A binder at this site has two kinds of chemistry to satisfy. The target, a winged helix-turn-helix transcriptional regulator from Pseudomonadota, presents a greasy patch of helix bordered by glutamates, and beside it a loop and strands offering backbone hydrogen bonds and mixed charges.

The target sequence is: MIFRSPDGAPSTPEIDEIVLQVIGRIADKWTMCVLEVLAQNGVLRFTRIGELVGGISQRMLTKTLRQLEDDGFLIRTVYPEVPPRVEYQLTEIGASLCEAFCSVWLWAEAHRDQLRSGAALRRQQSMPGK

The starting design, an 89-residue minibinder, is: SDEFDAIYRAYEREFAAATDTDERQRIYQAAQAKMHAAAMRQLDELFAAGDLAGVERLRRELRRYRPLLPFHRKLELEREIRRRLEARQ

All structures and binding changes here come from computed predictions for each variant, not from measurement. Edits are always to the binder, and the starting design is the current lead until a candidate beats it.

The first candidate, T21->Y with R66->L, is predicted to bind far more loosely than the current lead. T21 nestles against target V43, L44 and R45 and hydrogen-bonds to E87, while loop residue R66 pairs with target E99. Crowding and a lost salt bridge are plausible causes, but the candidate has no reliable placement.

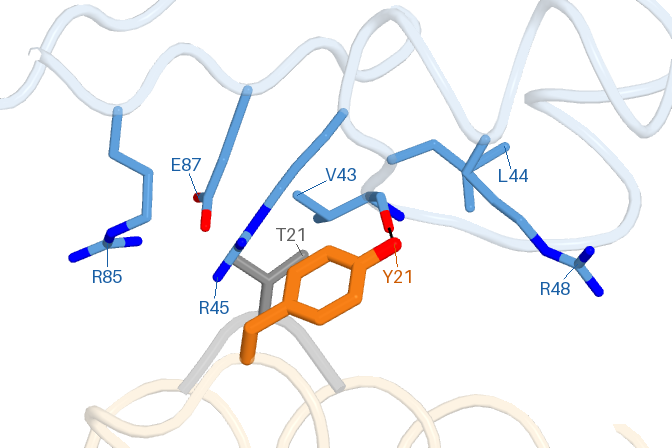
T21->Y near target V43, R45 and E87, with the old side chain gray, the new orange and target residues blue. These views use one predicted model apiece and draw its polar contacts as dashes; the text goes by what most predictions agree on, which may be fewer bonds.

T19->S with L75->E is expected to impair binding. T19 bonds to target R85 through its backbone, which serine could also do. L75, on helix 4, rests on target C102, W105 and L106, probably a poor home for a charge, though the new binding geometry is uncertain.

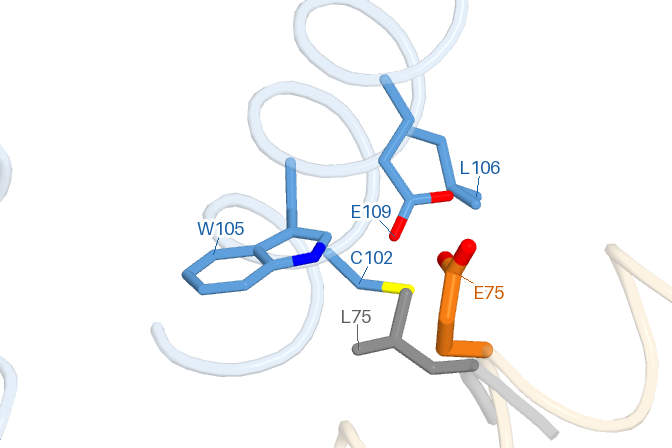
L75->E, laid onto the lead's pose, beside target C102, W105 and L106.

The computed verdict on R24->S with Y28->V: much worsened. On helix 2, R24 bonds to target Y79 and E87, and Y28 to the target's A39 backbone. Both replacements look too short for those jobs, and no dependable complex emerges.

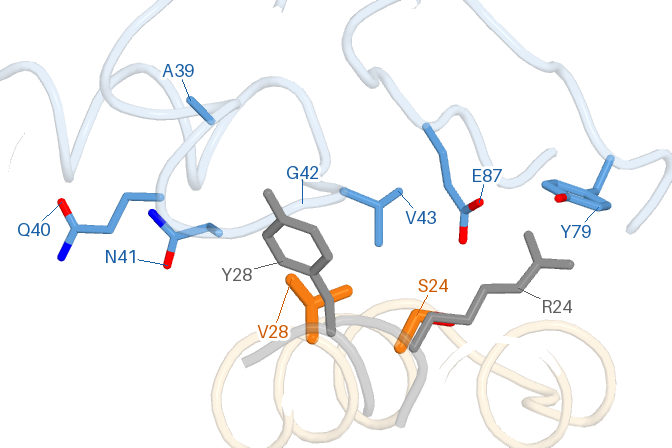
R24->S and Y28->V with target A39, N41, Y79 and E87.

On this prediction, Q32->H with H72->Y would leave binding about the same. Histidine keeps glutamine's hydrogen bond to the target's Q40 backbone, while Y72 only grazes Q40, where H72 lay against it. Neither edit is kept.

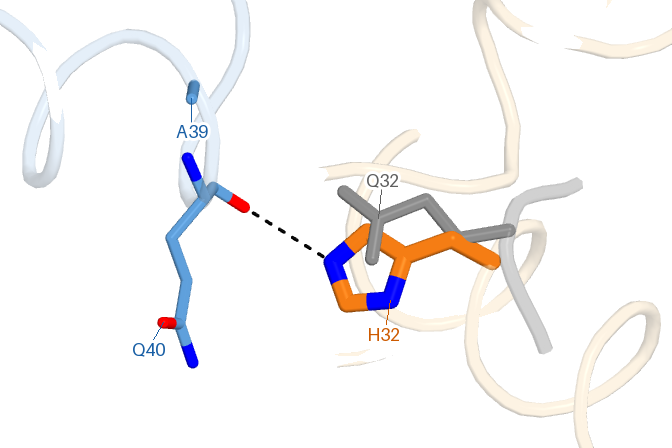
Q32->H beside target A39 and Q40.

T21->F with Y28->L is modelled as a large impairment. Neither new side chain can supply the old hydrogen bonds to target E87 and A39, and a ring may again be too bulky at position 21. With the pose unresolved, that remains an inference.

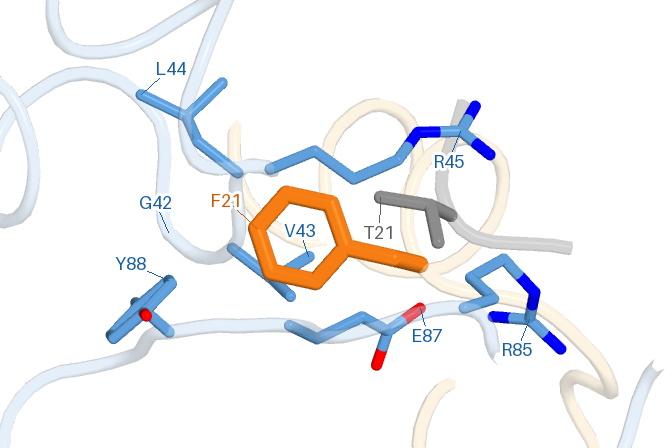
T21->F, laid onto the lead's pose, among target V43, R45 and E87.

Y28->H with F71->M is predicted to bind more tightly than the current lead. H28 stays against target N41 and G42, moving its hydrogen bond from the A39 backbone to that of G42. Flexible M71 still covers target F101 and C102, and the binder's backbone at 71 and 72 now bonds to target E36, suggesting that helix 4 seats better. Both edits carry forward.

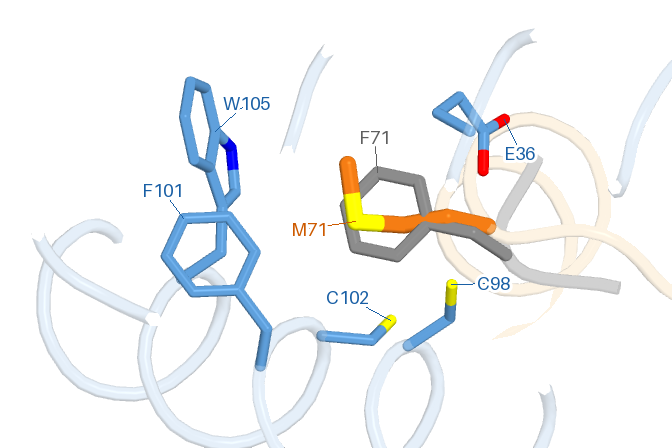
F71->M with target E36, F101, C102 and W105.

R24->I with L75->M is expected to impair binding severely. Isoleucine cannot replace arginine's polar links to target Y79 and E87, whereas methionine at least keeps position 75 greasy. The candidate cannot be placed with confidence, and either edit could contribute.

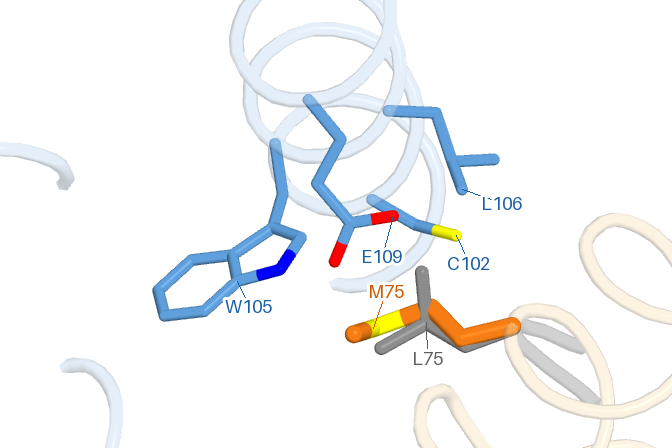
L75->M facing target C102, W105 and L106.

For H28->N with Q32->I, the modelled verdict is worse binding. N28 preserves histidine's contacts with target N41 and G42. I32 leans on target Q40 but gives up the hydrogen bond to its backbone, which may be the cost.

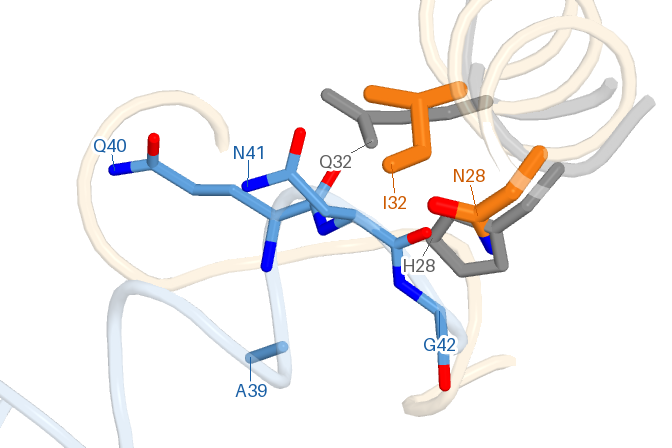
H28->N and Q32->I along target A39, Q40, N41 and G42.

By this prediction, R24->K with H72->N would make binding stronger. Lysine retains the hydrogen bond to target Y79 and the salt bridge to E87, and adds packing against E87. N72 contacts target E36 and Q40 as histidine did. Such small differences hardly explain the gain, but both edits join the current lead.

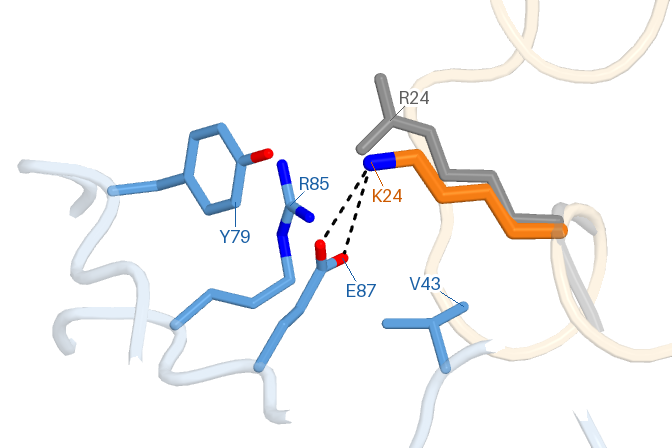
R24->K among target V43, Y79, R85 and E87.

M71->R with L75->R comes out as a large predicted impairment. R71 gains a salt bridge to target E36, but R75 loses touch with target C102, and the binder's N72 backbone lets go of E36. One new ion pair probably cannot pay for two charges on a hydrophobic patch.

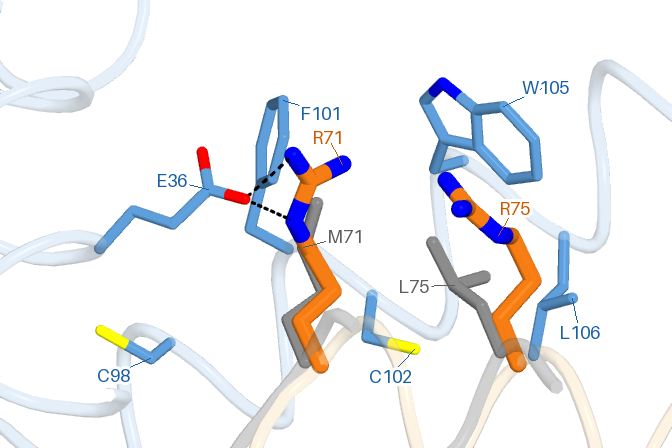
M71->R and L75->R with target E36, F101, C102 and W105.

R63->Q with R79->H is computed to be on par with the current lead. Salt bridges to target E99 and E109 disappear, but H79 hydrogen-bonds to E109 and the binder's R66 picks up target E92, perhaps compensating. The lead is unchanged.

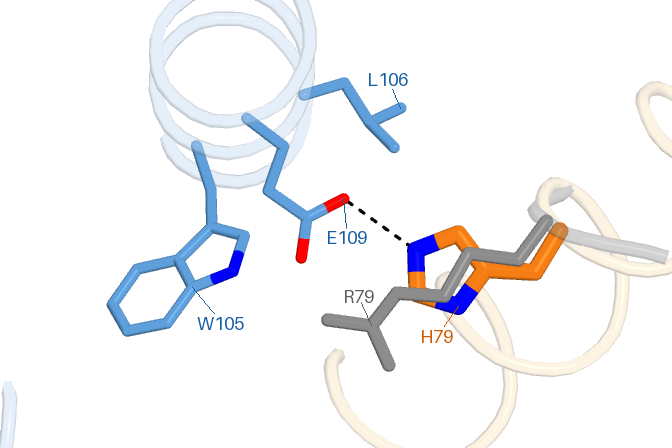
R79->H near target W105, L106 and E109.

Q25->H with L75->F is predicted to weaken binding sharply. H25 still engages target N41, and F75 meets the same target residues as leucine. Yet the binder's H28, Q29 and M71 lose hydrogen bonds to target G42, N41 and E36, as though the new rings nudge both helices out of position.

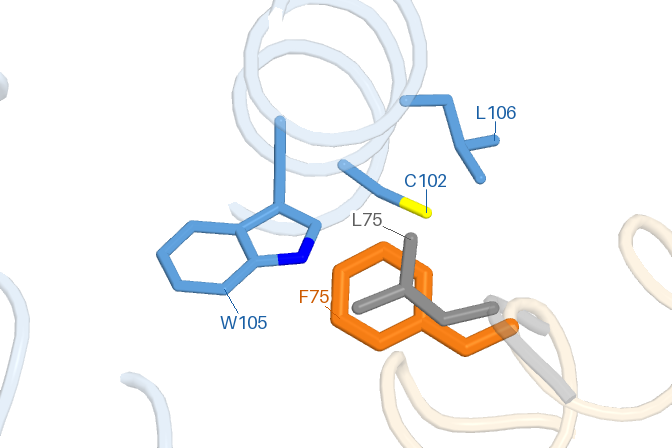
L75->F against target C102, W105 and L106.

The predicted verdict for R63->Y with N72->G: worsened. On helix 3, Y63 lies against target E99 without arginine's charge, and the binder's R66 also loses its bridge to E99. Glycine keeps the backbone bond to target E36 but gives up Q40, and may loosen helix 4.

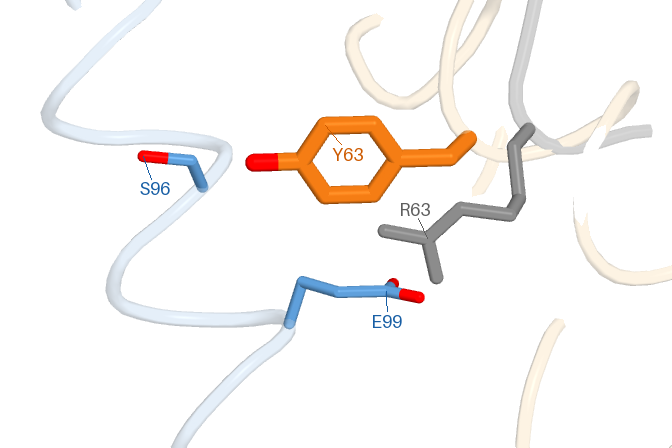
R63->Y beside target S96 and E99.

As modelled, F4->L with P67->L would strengthen binding. Loop residue P67 only brushes target A39, whereas L67 settles against target E92, which also gains a salt bridge from the binder's R66. Position 4, on helix 1, makes no lasting target contact, so the loop is the likelier source, though an indirect effect is possible. Both edits are kept.

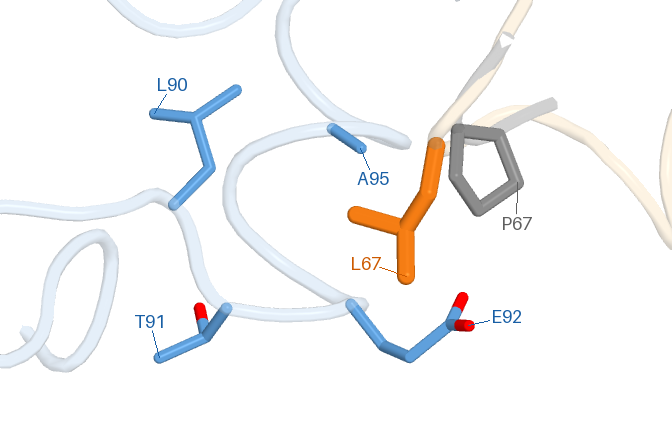
P67->L with target L90, T91, E92 and A95.

K24->Y with P70->A is a predicted impairment. A70 keeps proline's contacts with target A39 and Q40. Y24 touches target V43 and E87 but forfeits the salt bridge and the bond to Y79, while the binder's T19 and T21 release target R85. Packing alone seems insufficient here.

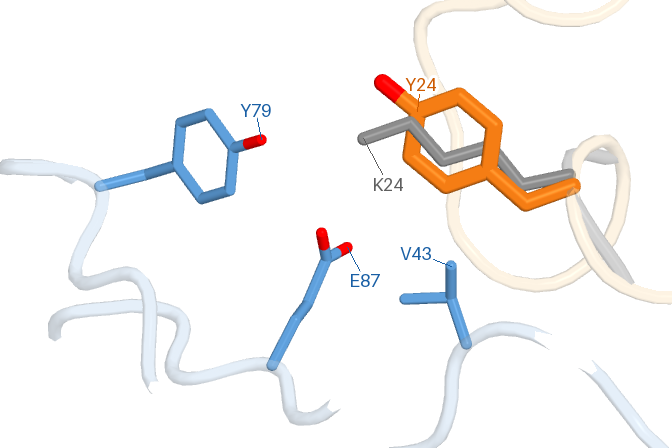
K24->Y among target V43, Y79 and E87.

K24->R with M71->F, restoring two starting residues, is expected to impair binding. R24 keeps the polar links but leaves target V43. F71 reaches target W105 but loses the backbone bond to E36. This supports lysine and methionine as a pair without separating their contributions.

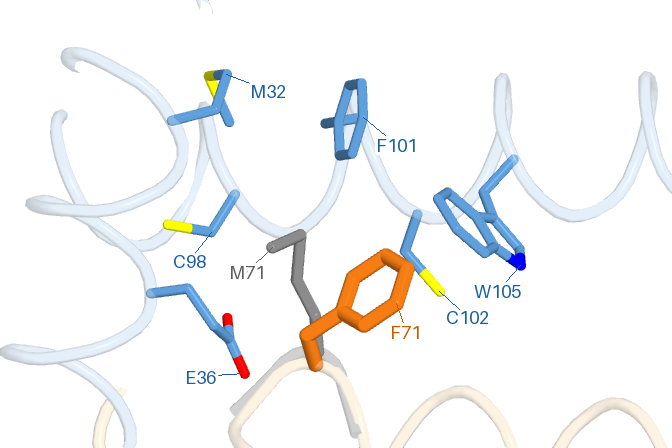
M71->F with target E36, F101, C102 and W105.

With Q32->R and L67->I, the computed verdict is steady. Arginine maintains the hydrogen bond to the target's Q40 backbone, while I67 only skims target E92 and its surroundings. Close packing at 67 may therefore be dispensable. The current lead stands.

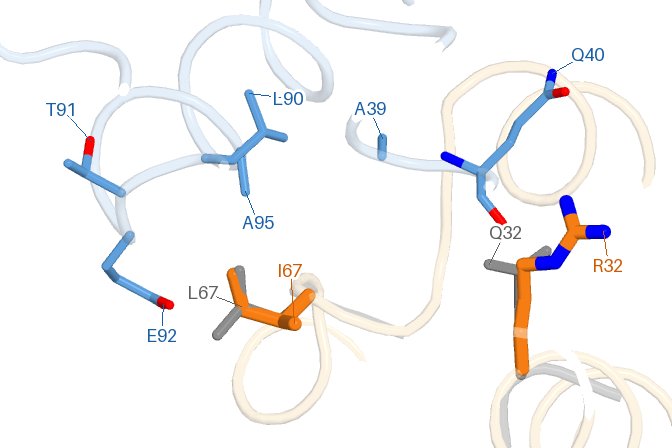
Q32->R and L67->I with target A39, Q40, E92 and A95.

On this prediction, H28->Q with R79->W would make binding weaker. Q28 loses the hydrogen bond to the target's A39 backbone, and the binder's Q32 loses its own to Q40. W79 trades a salt bridge with target E109 for a hydrogen bond and packing. Since an earlier candidate tolerates losing that bridge, suspicion leans toward position 28.

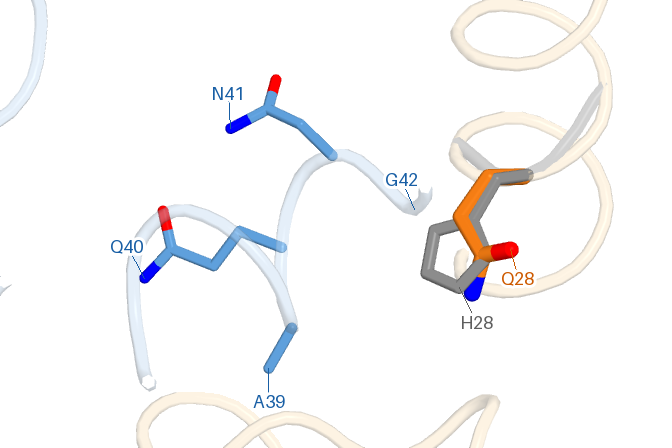
H28->Q beside target A39, Q40, N41 and G42.

Q25->I with N72->R is a predicted improvement. I25 leaves target N41 for V43, a natural hydrophobic match, as the binder's T21 withdraws from V43. R72 keeps the backbone bond to target E36 without packing against Q40. The new greasy contact may explain the gain, but the edits enter the current lead together.

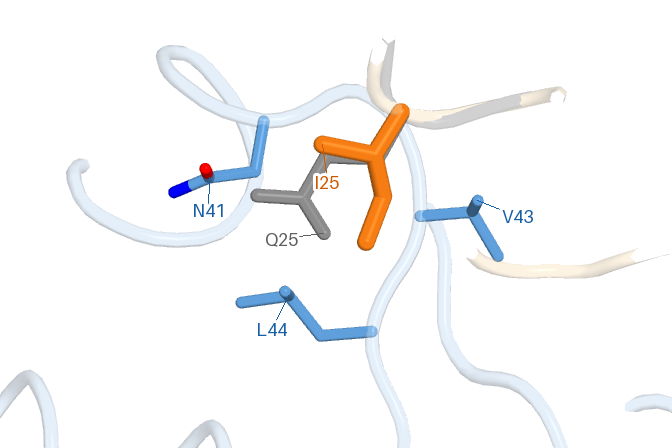
Q25->I near target N41, V43 and L44.

That candidate is the best overall, with a confidently modelled interface and far better predicted binding than the start. It carries F4->L, R24->K, Q25->I, Y28->H, P67->L, F71->M and H72->R.

Its sequence is: SDELDAIYRAYEREFAAATDTDEKIRIHQAAQAKMHAAAMRQLDELFAAGDLAGVERLRRELRRYRLLLPMRRKLELEREIRRRLEARQ

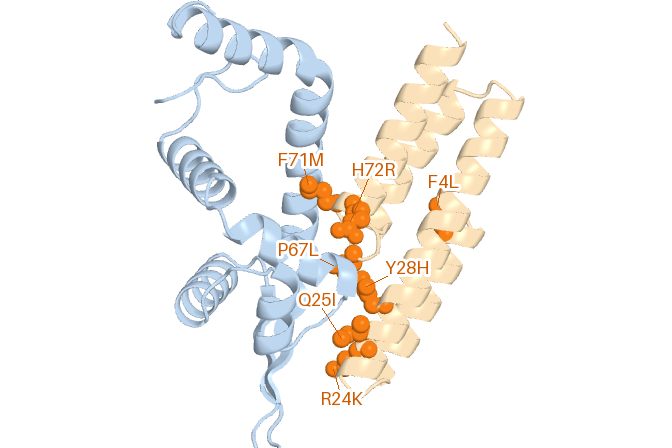
The final complex, target pale blue and binder pale orange, with side chains that differ from the start as orange spheres.

The predictions favor a binder that holds this target with two helices. On helix 4, they favor methionine at 71 and leucine at 75 over target F101, C102, W105 and L106, with the backbone at 71 and 72 bonding to target E36. On helix 2, they favor small, polar threonine at 21 and lysine at 24 for target E87, isoleucine at 25 for V43, and histidine at 28 plus a hydrogen-bond donor at 32 for the target backbone at A39 and Q40.

Around the edge, binder arginines at 63, 66, 79 and 82 complement target E92, E99 and E109, with some room for substitution, and leucine suits the loop at 67. Because every edit comes paired with another, the warnings are provisional: avoid aromatic rings at 21, uncharged residues at 24, aliphatic residues at 28, and any replacement for leucine at 75, whether charged or hydrophobic.